Nanobody design against ribosomal protein eL20

The target is large ribosomal subunit protein eL20 from unclassified Euryarchaeota.

Target sequence: MKAYRLEGRFRMGRDWQAFSKELAATDEPSAREKLLSVIGSQHGVARKYIEIAKAVEVPSAEVRDHAVKYAVEAKR

Starting nanobody, numbered sequentially along the chain: EVQLVESGGGLVQPGGSLTLSCAASGSISGINYMAWYRQAPGKKRELVAGIFSSGFKTYMDSVKGRFTISRDNAKNSVYLQMNSLRAEDTAVYYCAAVDSYTFFTESDMAYWGQGTLVTVSS

Modelled complex:
Amino acid sequence: MKAYRLEGRFRMGRDWQAFSKELAATDEPSAREKLLSVIGSQHGVARKYIEIAKAVEVPSAEVRDHAVKYAVEAKR
Amino acid sequence: EVQLVESGGGLVQPGGSLTLSCAASGSISGINYMAWYRQAPGKKRELVAGIFSSGFKTYMDSVKGRFTISRDNAKNSVYLQMNSLRAEDTAVYYCAAVDSYTFFTESDMAYWGQGTLVTVSS
């Protein structure tokens, strides 16, 4: 498990909402997919209305979300 | 503890310009997102513009091309340059910030300023 930080925006009706989310995933494509699924389930937003501007791996020491840090530091 | 201090509001004629400023105080190291919200009388508070520490910017559709958000990372300050102001831009403008990695809906903002009134009237 690795930590990823994803930044972007999604559209709710006529308004854009920003995000910067830390996620645990095995690779970047998986992190992107997980983000799309989380936004879809939490906000009811179709994937075409989600724009991911940045996705980067973050060293575990720099992770700020405690649940993500725990998941990355746990054994496989 | 972090305080946000807005300045720059006032009365302006339609077509005029104003620059809003928001400075974060306290010991926050690395506010990752700062934004301007506004609330007109009888309306819901709405996101106007936001800027990430990465430099990524977002705007509501009705202000795109007229408003410019910018950030001075050394001062943990954000600015909103408002041009071509219209009567519908009249509102109390709030600065907001978050220092975590989450969804930046209004309810996720950790710090709020007291607001600065912008009145666009002839």

All structures and effects described here come from computational prediction, and none has been measured.

1. The first mutant changes Ser100 to Lys, Phe103 to Ile and Phe104 to Asn in the binder's CDR3. Predicted affinity is about the same, so the starting design remains the running best. Lys100 loses the serine's faint contact with target Arg64. Ile103 keeps target Phe19, Lys21 and Ile39, and exchanges the helix residues Leu35 and Val38 for Phe10. Asn104 covers less of the target's Ala18 to Ser20 strand than the ring does, but retains the main-chain hydrogen bond with Ala18, while binder Asn32 gains a hydrogen bond to target Ser20. Gains and losses may offset each other.

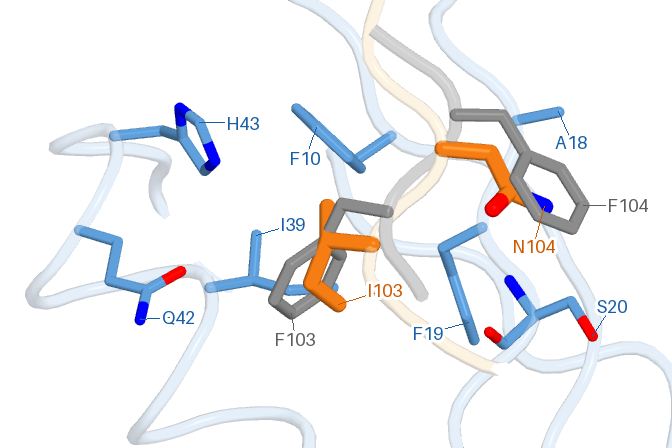
Phe103 to Ile and Phe104 to Asn, with old side chains in gray, new ones in orange and target residues, including Phe10, Phe19 and Ile39, in blue. Only one of the repeated predictions is pictured each time, with dashes for its possible hydrogen bonds; the discussion ignores those that don't recur across predictions.

2. Phe52 to Leu and Thr58 to Leu, both in CDR2, give a higher predicted affinity, and this mutant becomes the running best. Leu52 stays against target Glu7 but gives up Ala18, Phe19 and Ser20. Where Thr58 meets only target Arg9, Leu58 also reaches Trp16, Gln17 and Ala18, and binder Phe103 adds target Phe10. A longer nonpolar side chain at 58 plausibly covers this strand surface better, though neither replacement can be credited alone.

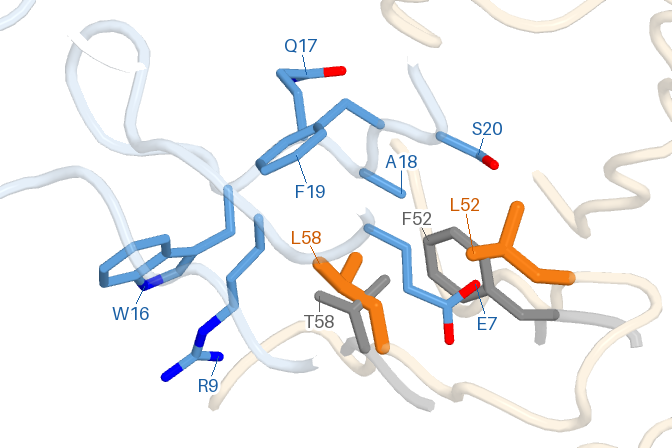
Phe52 to Leu and Thr58 to Leu beside target Glu7, Arg9 and the stretch from Trp16 to Ser20.

3. This mutant combines Asn32 to Tyr in CDR1 with Lys57 to Pro and Leu58 to Ile in CDR2. It underperforms the running best in silico and is dropped. Beforehand, Asn32 grazes target Ser20, Lys57 has no lasting contact, and Leu58 lies across target Arg9 and Trp16 to Ala18. The mutant cannot be placed reliably on the target, so its contacts are unknown. Bulk at 32, a backbone constrained by proline and altered branching at 58 are all possible causes.

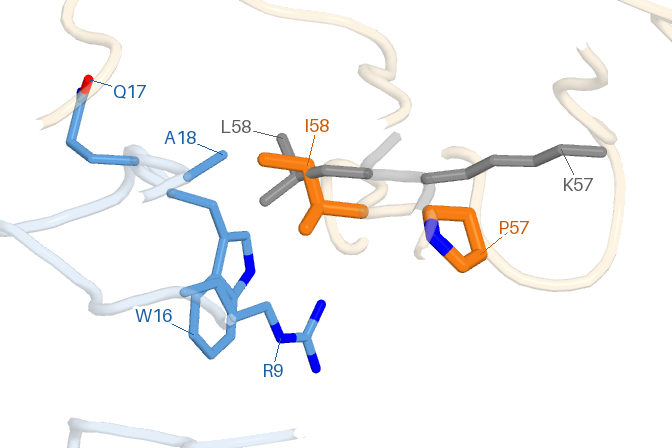
Leu58 to Ile and Lys57 to Pro, with target Arg9, Trp16, Gln17 and Ala18.

4. With Tyr33 to Val in CDR1 and Thr102 to Asn in CDR3, predicted affinity is lower, and neither replacement is kept. In the running best, Tyr33 rests on target Ala18 and Thr102 pairs its backbone with that of target Ser20. The mutant's modelled complex is too uncertain to read. Valine may be too short to replace the ring, or asparagine may suit an extended backbone less well than threonine.

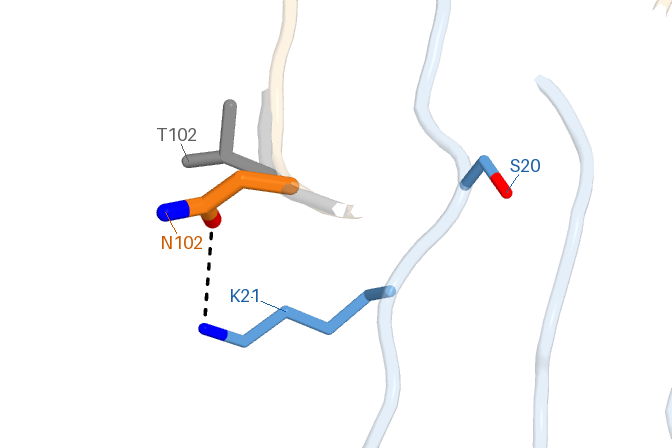
Thr102 to Asn next to target Ser20 and Lys21.

5. Leu52 to His in CDR2 comes with Thr102 to Ser in CDR3. The pair underperforms in silico, leaving the running best unchanged. His52 keeps the contact with target Glu7 and adds a hydrogen bond to the backbone of target Phe19, while Ser102 preserves the pairing with target Ser20. No lost contact explains the result. One possibility is that partly burying a polar ring costs more than its new bond returns.

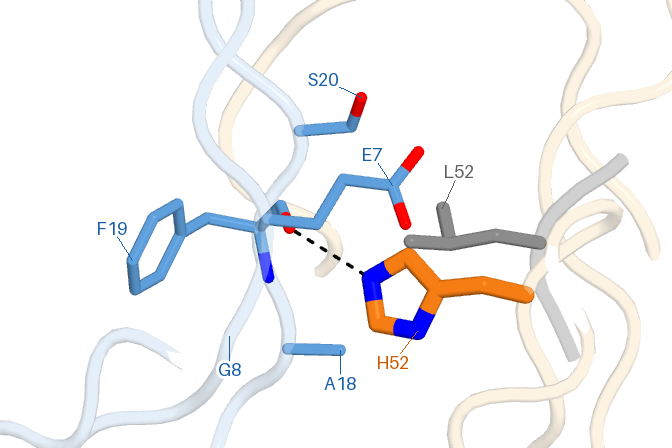
Leu52 to His among target Glu7, Gly8, Ala18, Phe19 and Ser20.

6. Thr102 to Ser, Phe103 to Ile and Phe104 to Ile leave predicted affinity essentially level and are not carried forward. Ile103 still meets target Phe10, Phe19 and Ile39, with His43 replacing Lys21 and Val38. Ile104 loses the ring's packing along target Ala18 to Ser20. Both main-chain bonds, from 102 to target Ser20 and from 104 to target Ala18, survive, which may help this CDR3 segment tolerate the combination.

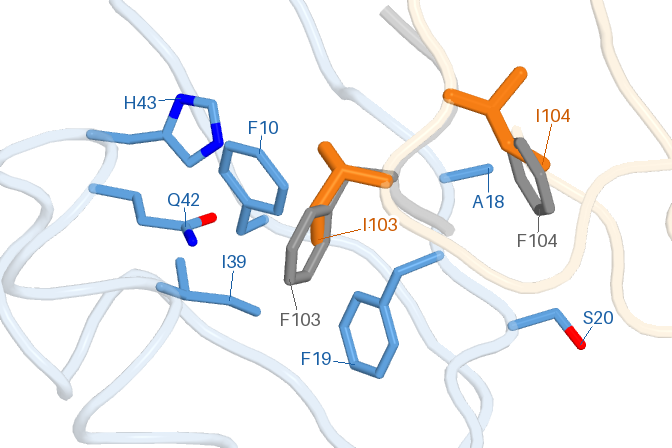
Phe103 to Ile and Phe104 to Ile, with target residues including Phe10, Ala18, Phe19, Ile39 and His43.

7. Ser29 to Phe, in CDR1, makes no appreciable difference in silico, so the running best keeps serine. Neither side chain holds a contact with the target, and the added ring apparently has nothing there to lie against.

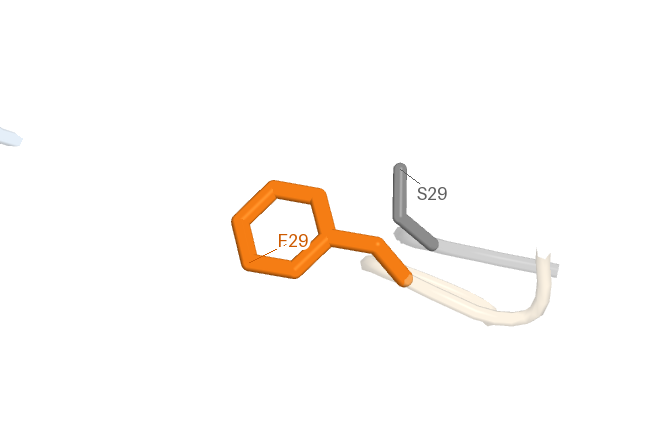
Ser29 to Phe, with no target residue near enough to be drawn.

8. Ser54 to Asn in CDR2 is combined with Tyr101 to Glu and Phe103 to Gln in CDR3. Predicted affinity is far lower, and the mutant is discarded. In the running best, Ser54 hydrogen-bonds to target Glu7, Tyr101 spans target Arg5, Ser20, Glu22 and Arg64, and Phe103 sits among target Phe10, Phe19, Lys21, Val38 and Ile39. No dependable arrangement emerges for the mutant. Glutamine probably suits that largely hydrophobic patch poorly, and Glu101 could repel target Glu22, but the effects cannot be separated.

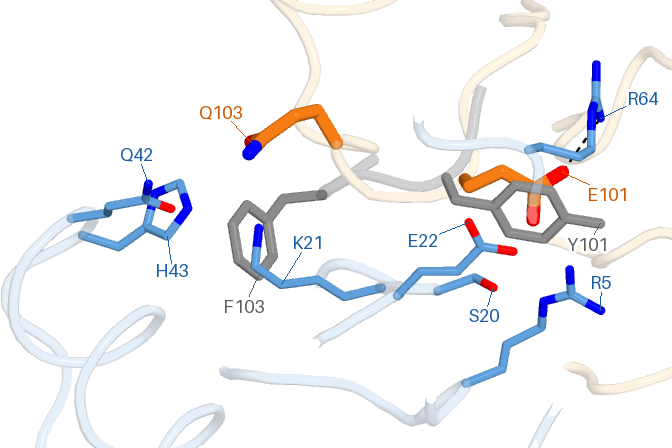
Phe103 to Gln and Tyr101 to Glu, with target residues including Arg5, Lys21, Glu22 and Arg64.

9. On its own, Leu58 to Trp in CDR2 underperforms in silico, and leucine stays. Tryptophan retains only target Ala18, losing Arg9, Trp16 and Gln17. The larger side chain thus covers less of the target, which suggests that shape matters more here than hydrophobic bulk.

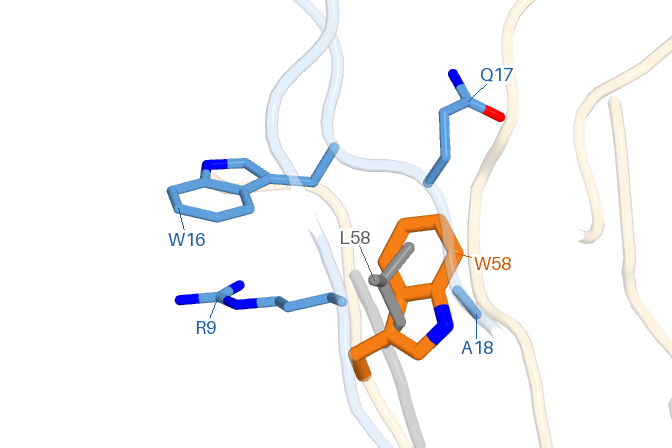
Leu58 to Trp beside target Arg9, Trp16, Gln17 and Ala18.

10. The CDR1 mutant Asn32 to Thr outperforms the running best in silico and takes its place. The residue's marginal contact shifts from target Ser20 to target Arg64, and binder Tyr101 gains a hydrogen bond to target Arg5. Since threonine itself hardly reaches the target, the benefit may be indirect, through the positioning of CDR3.

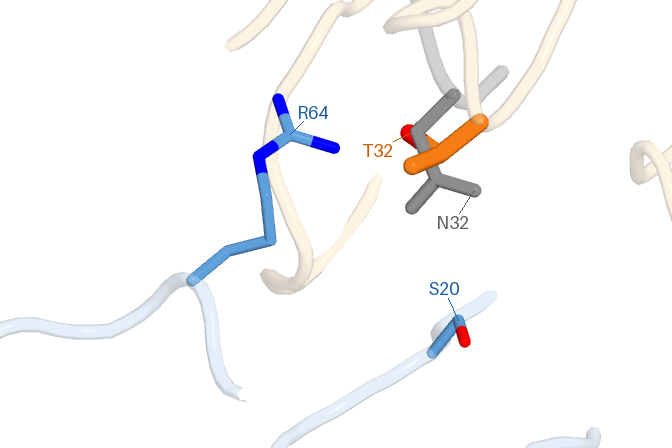
Asn32 to Thr with target Ser20 and Arg64.

11. Predicted affinity is higher with Asp108 to Asn in CDR3, and the replacement is carried forward. Neither residue has a stable contact with the target. The only new feature is that binder Lys64, in the framework, lies near target Arg9, a pairing of like charges that should not help. Removing a negative charge may matter, but the contacts do not explain the gain.

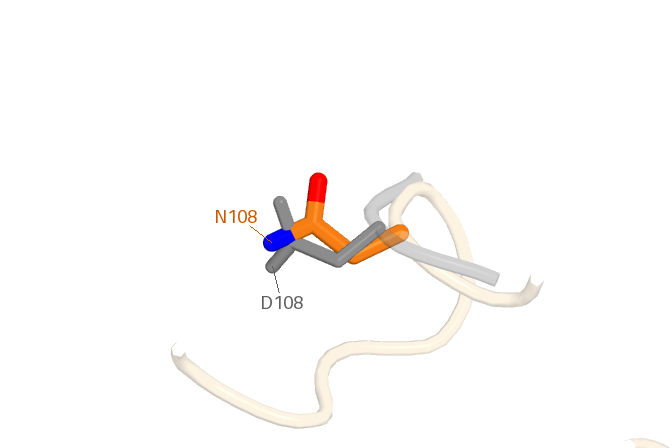
Asp108 to Asn, with no target residue within drawing range.

12. Ser29 to Phe and Thr32 to Val in CDR1 accompany Phe56 to Tyr in CDR2. Together they outperform in silico, and all three enter the running best. Position 29 remains clear of the target, and Val32 only brushes target Arg64, as threonine does. Tyr56 keeps its ring against target Gly8 and Ala53 but loses Arg9. The neutral result of mutant 7 hints that 32 or 56 is responsible, although no new contact accounts for the improvement.

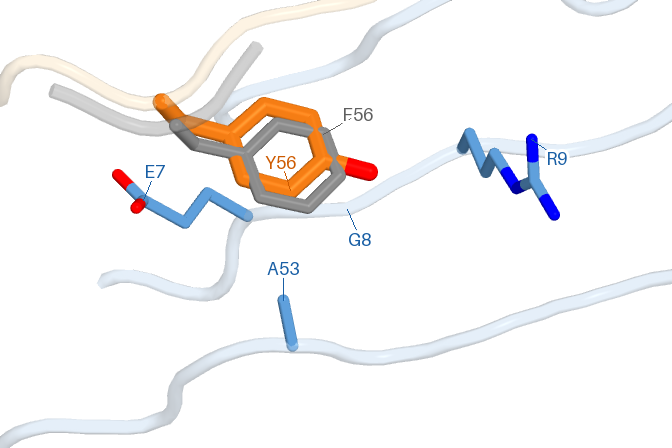
Phe56 to Tyr near target Glu7, Gly8, Arg9 and Ala53.

13. Changing Thr105 to Pro in CDR3 lowers predicted affinity, so threonine is retained. Thr105 lightly touches target Phe10, Met12, Gln17 and His43. Proline settles against Gln17 alone, and binder Leu58 loses its own contact with that residue. The rigid ring may distort the loop just beyond the segment that pairs with the target strand.

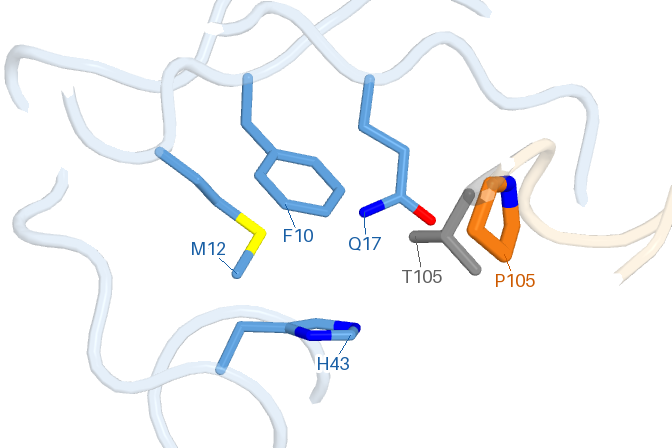
Thr105 to Pro with target Phe10, Met12, Gln17 and His43.

14. Gly30 to Gln, in CDR1, roughly matches the running best in silico and is not adopted. Glycine makes a backbone hydrogen bond to Arg64, in a target loop, whereas glutamine both hydrogen-bonds to that arginine and lies against it. The cost of ordering a flexible side chain may cancel the extra contact.

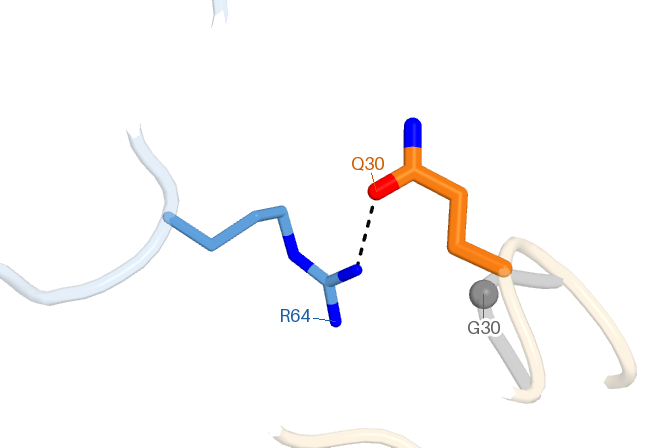
Gly30 to Gln beside target Arg64.

15. This mutant returns Leu52 to Phe in CDR2 and changes Phe104 to Met in CDR3. It underperforms by a wide margin in silico and is set aside. Phe52 regains target Ala18, Phe19 and Ser20, while Met104 keeps the old contacts with those same residues and adds a backbone hydrogen bond to target Gln17. Binder Tyr101 also gains contact with target Lys21 and a hydrogen bond to target Arg64. However, Leu58 loses target Trp16 and Gln17, and Phe103 loses target Val38. The two new side chains may shift the binder enough to loosen more valuable packing nearby.

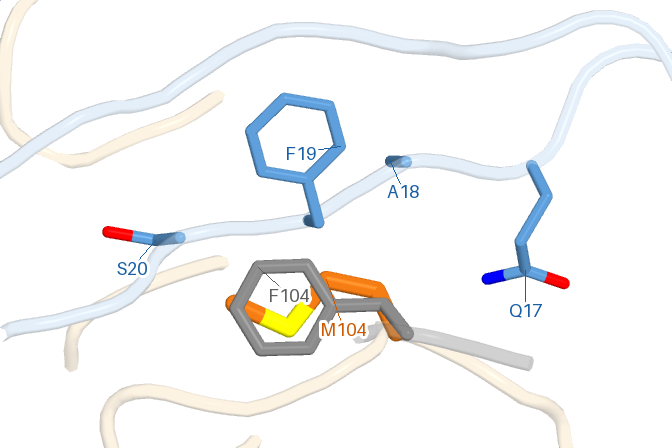
Phe104 to Met along target Gln17, Ala18, Phe19 and Ser20.

16. After Gly30 to Ser in CDR1 and Thr102 to Asp in CDR3, predicted affinity is little changed, and the running best stands. Ser30 loses the hydrogen bond to target Arg64 and only skims it, but binder Phe29 now leans on that arginine and Leu52 reaches target Ser20, perhaps in compensation. Asp102 keeps the main-chain bond with target Ser20, an interaction that does not directly use the side chain.

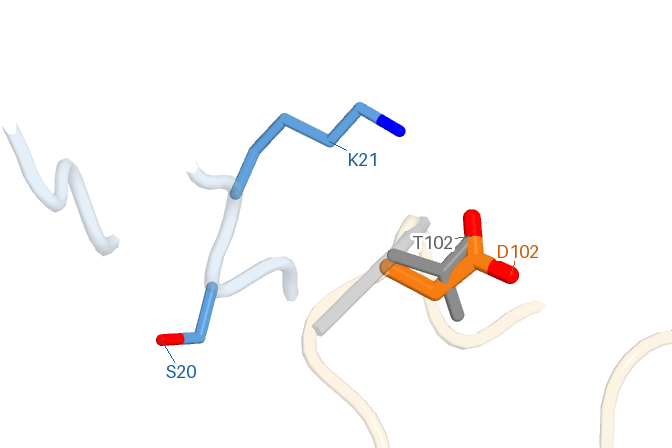
Thr102 to Asp next to target Ser20 and Lys21.

17. The single CDR3 replacement Phe104 to Ser gives a lower predicted affinity and is rejected. Serine keeps both the backbone bond and the contact with target Ala18, but loses Phe19 and Ser20. Target Gln17 passes from binder Leu58 to Thr105, and Tyr101 picks up target Lys21. Lost coverage of the strand is a plausible cause, though an incomplete one: asparagine and isoleucine also lose packing here, yet are tolerated in mutants 1 and 6. Their greater size or the accompanying replacements may make the difference.

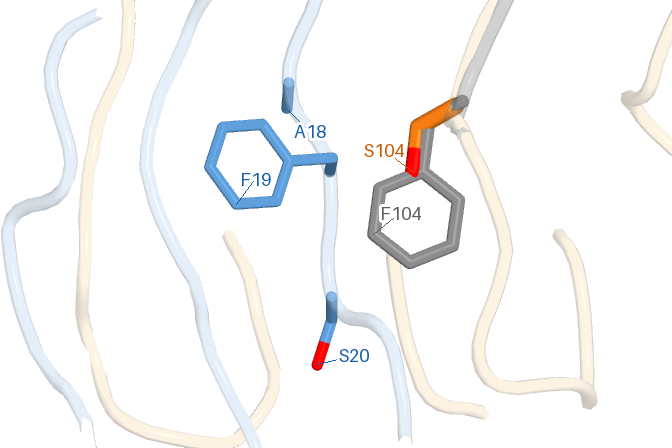
Phe104 to Ser with target Ala18, Phe19 and Ser20.

18. With Gly30 to Asp and Val32 to Trp, both in CDR1, predicted affinity is much lower, and neither is kept. Both positions lose touch with target Arg64, and the backbone hydrogen bond from binder Asp99 to that arginine also disappears, while Thr105 gains target Gln17. Asp30 forms no salt bridge despite its complementary charge. A bulky residue at 32 may displace the surrounding loops, which would fit mutant 3, but neither mutant isolates that effect.

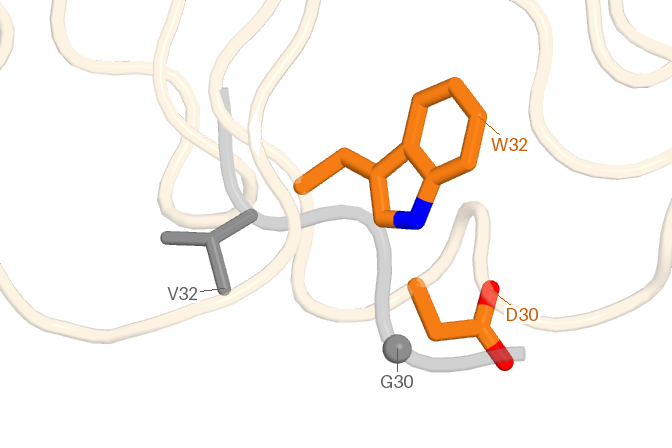
Gly30 to Asp and Val32 to Trp, with the old binder overlaid on the new pose and no target residue close enough to show.

The best design overall is mutant 12. It carries Ser29 to Phe, Asn32 to Val, Phe52 to Leu, Phe56 to Tyr, Thr58 to Leu and Asp108 to Asn. Its predicted affinity is far higher than that of the starting nanobody, and its interface is modelled with confidence.

Final sequence: EVQLVESGGGLVQPGGSLTLSCAASGSIFGIVYMAWYRQAPGKKRELVAGILSSGYKLYMDSVKGRFTISRDNAKNSVYLQMNSLRAEDTAVYYCAAVDSYTFFTESNMAYWGQGTLVTVSS

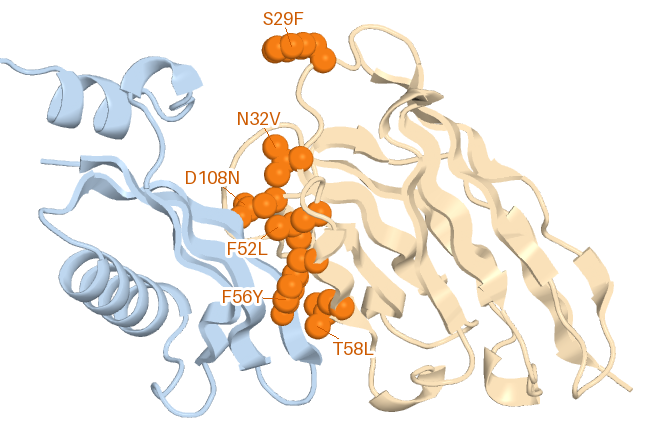
The whole final complex, with the target in pale blue, the binder in pale orange and side chains that differ from the start as orange spheres.

Against eL20, the predictions favor a CDR3 that runs along the target strand, with main-chain bonds from binder 102 to target Ser20 and from binder 104 to target Ala18. Position 102 accepts threonine and, in some combinations, serine or aspartate. Position 103 suits a hydrophobic side chain against target Phe10, Phe19 and Ile39, either phenylalanine or, alongside other replacements, isoleucine. Phenylalanine is preferred to serine at 104, and the best design retains Tyr101 across target Arg5, Ser20, Glu22 and Arg64.

In CDR2, the predictions favor leucines at 52 and 58 together, with Ser54 bonded to target Glu7 and an aromatic ring at 56 over target Gly8 and Ala53. The favored CDR1 has a small branched residue at 32, keeps Tyr33 on target Ala18, and leaves target Arg64 within reach of binder Gly30 and Asp99. Asparagine is preferred to aspartate at 108, away from the interface.

The clearest things to avoid, each lowering predicted affinity alone, are tryptophan at 58, serine at 104 and proline at 105. Large aromatics at 32, glutamate at 101 with glutamine at 103, and phenylalanine at 52 with methionine at 104 are also disfavored, on the weaker evidence of combined replacements.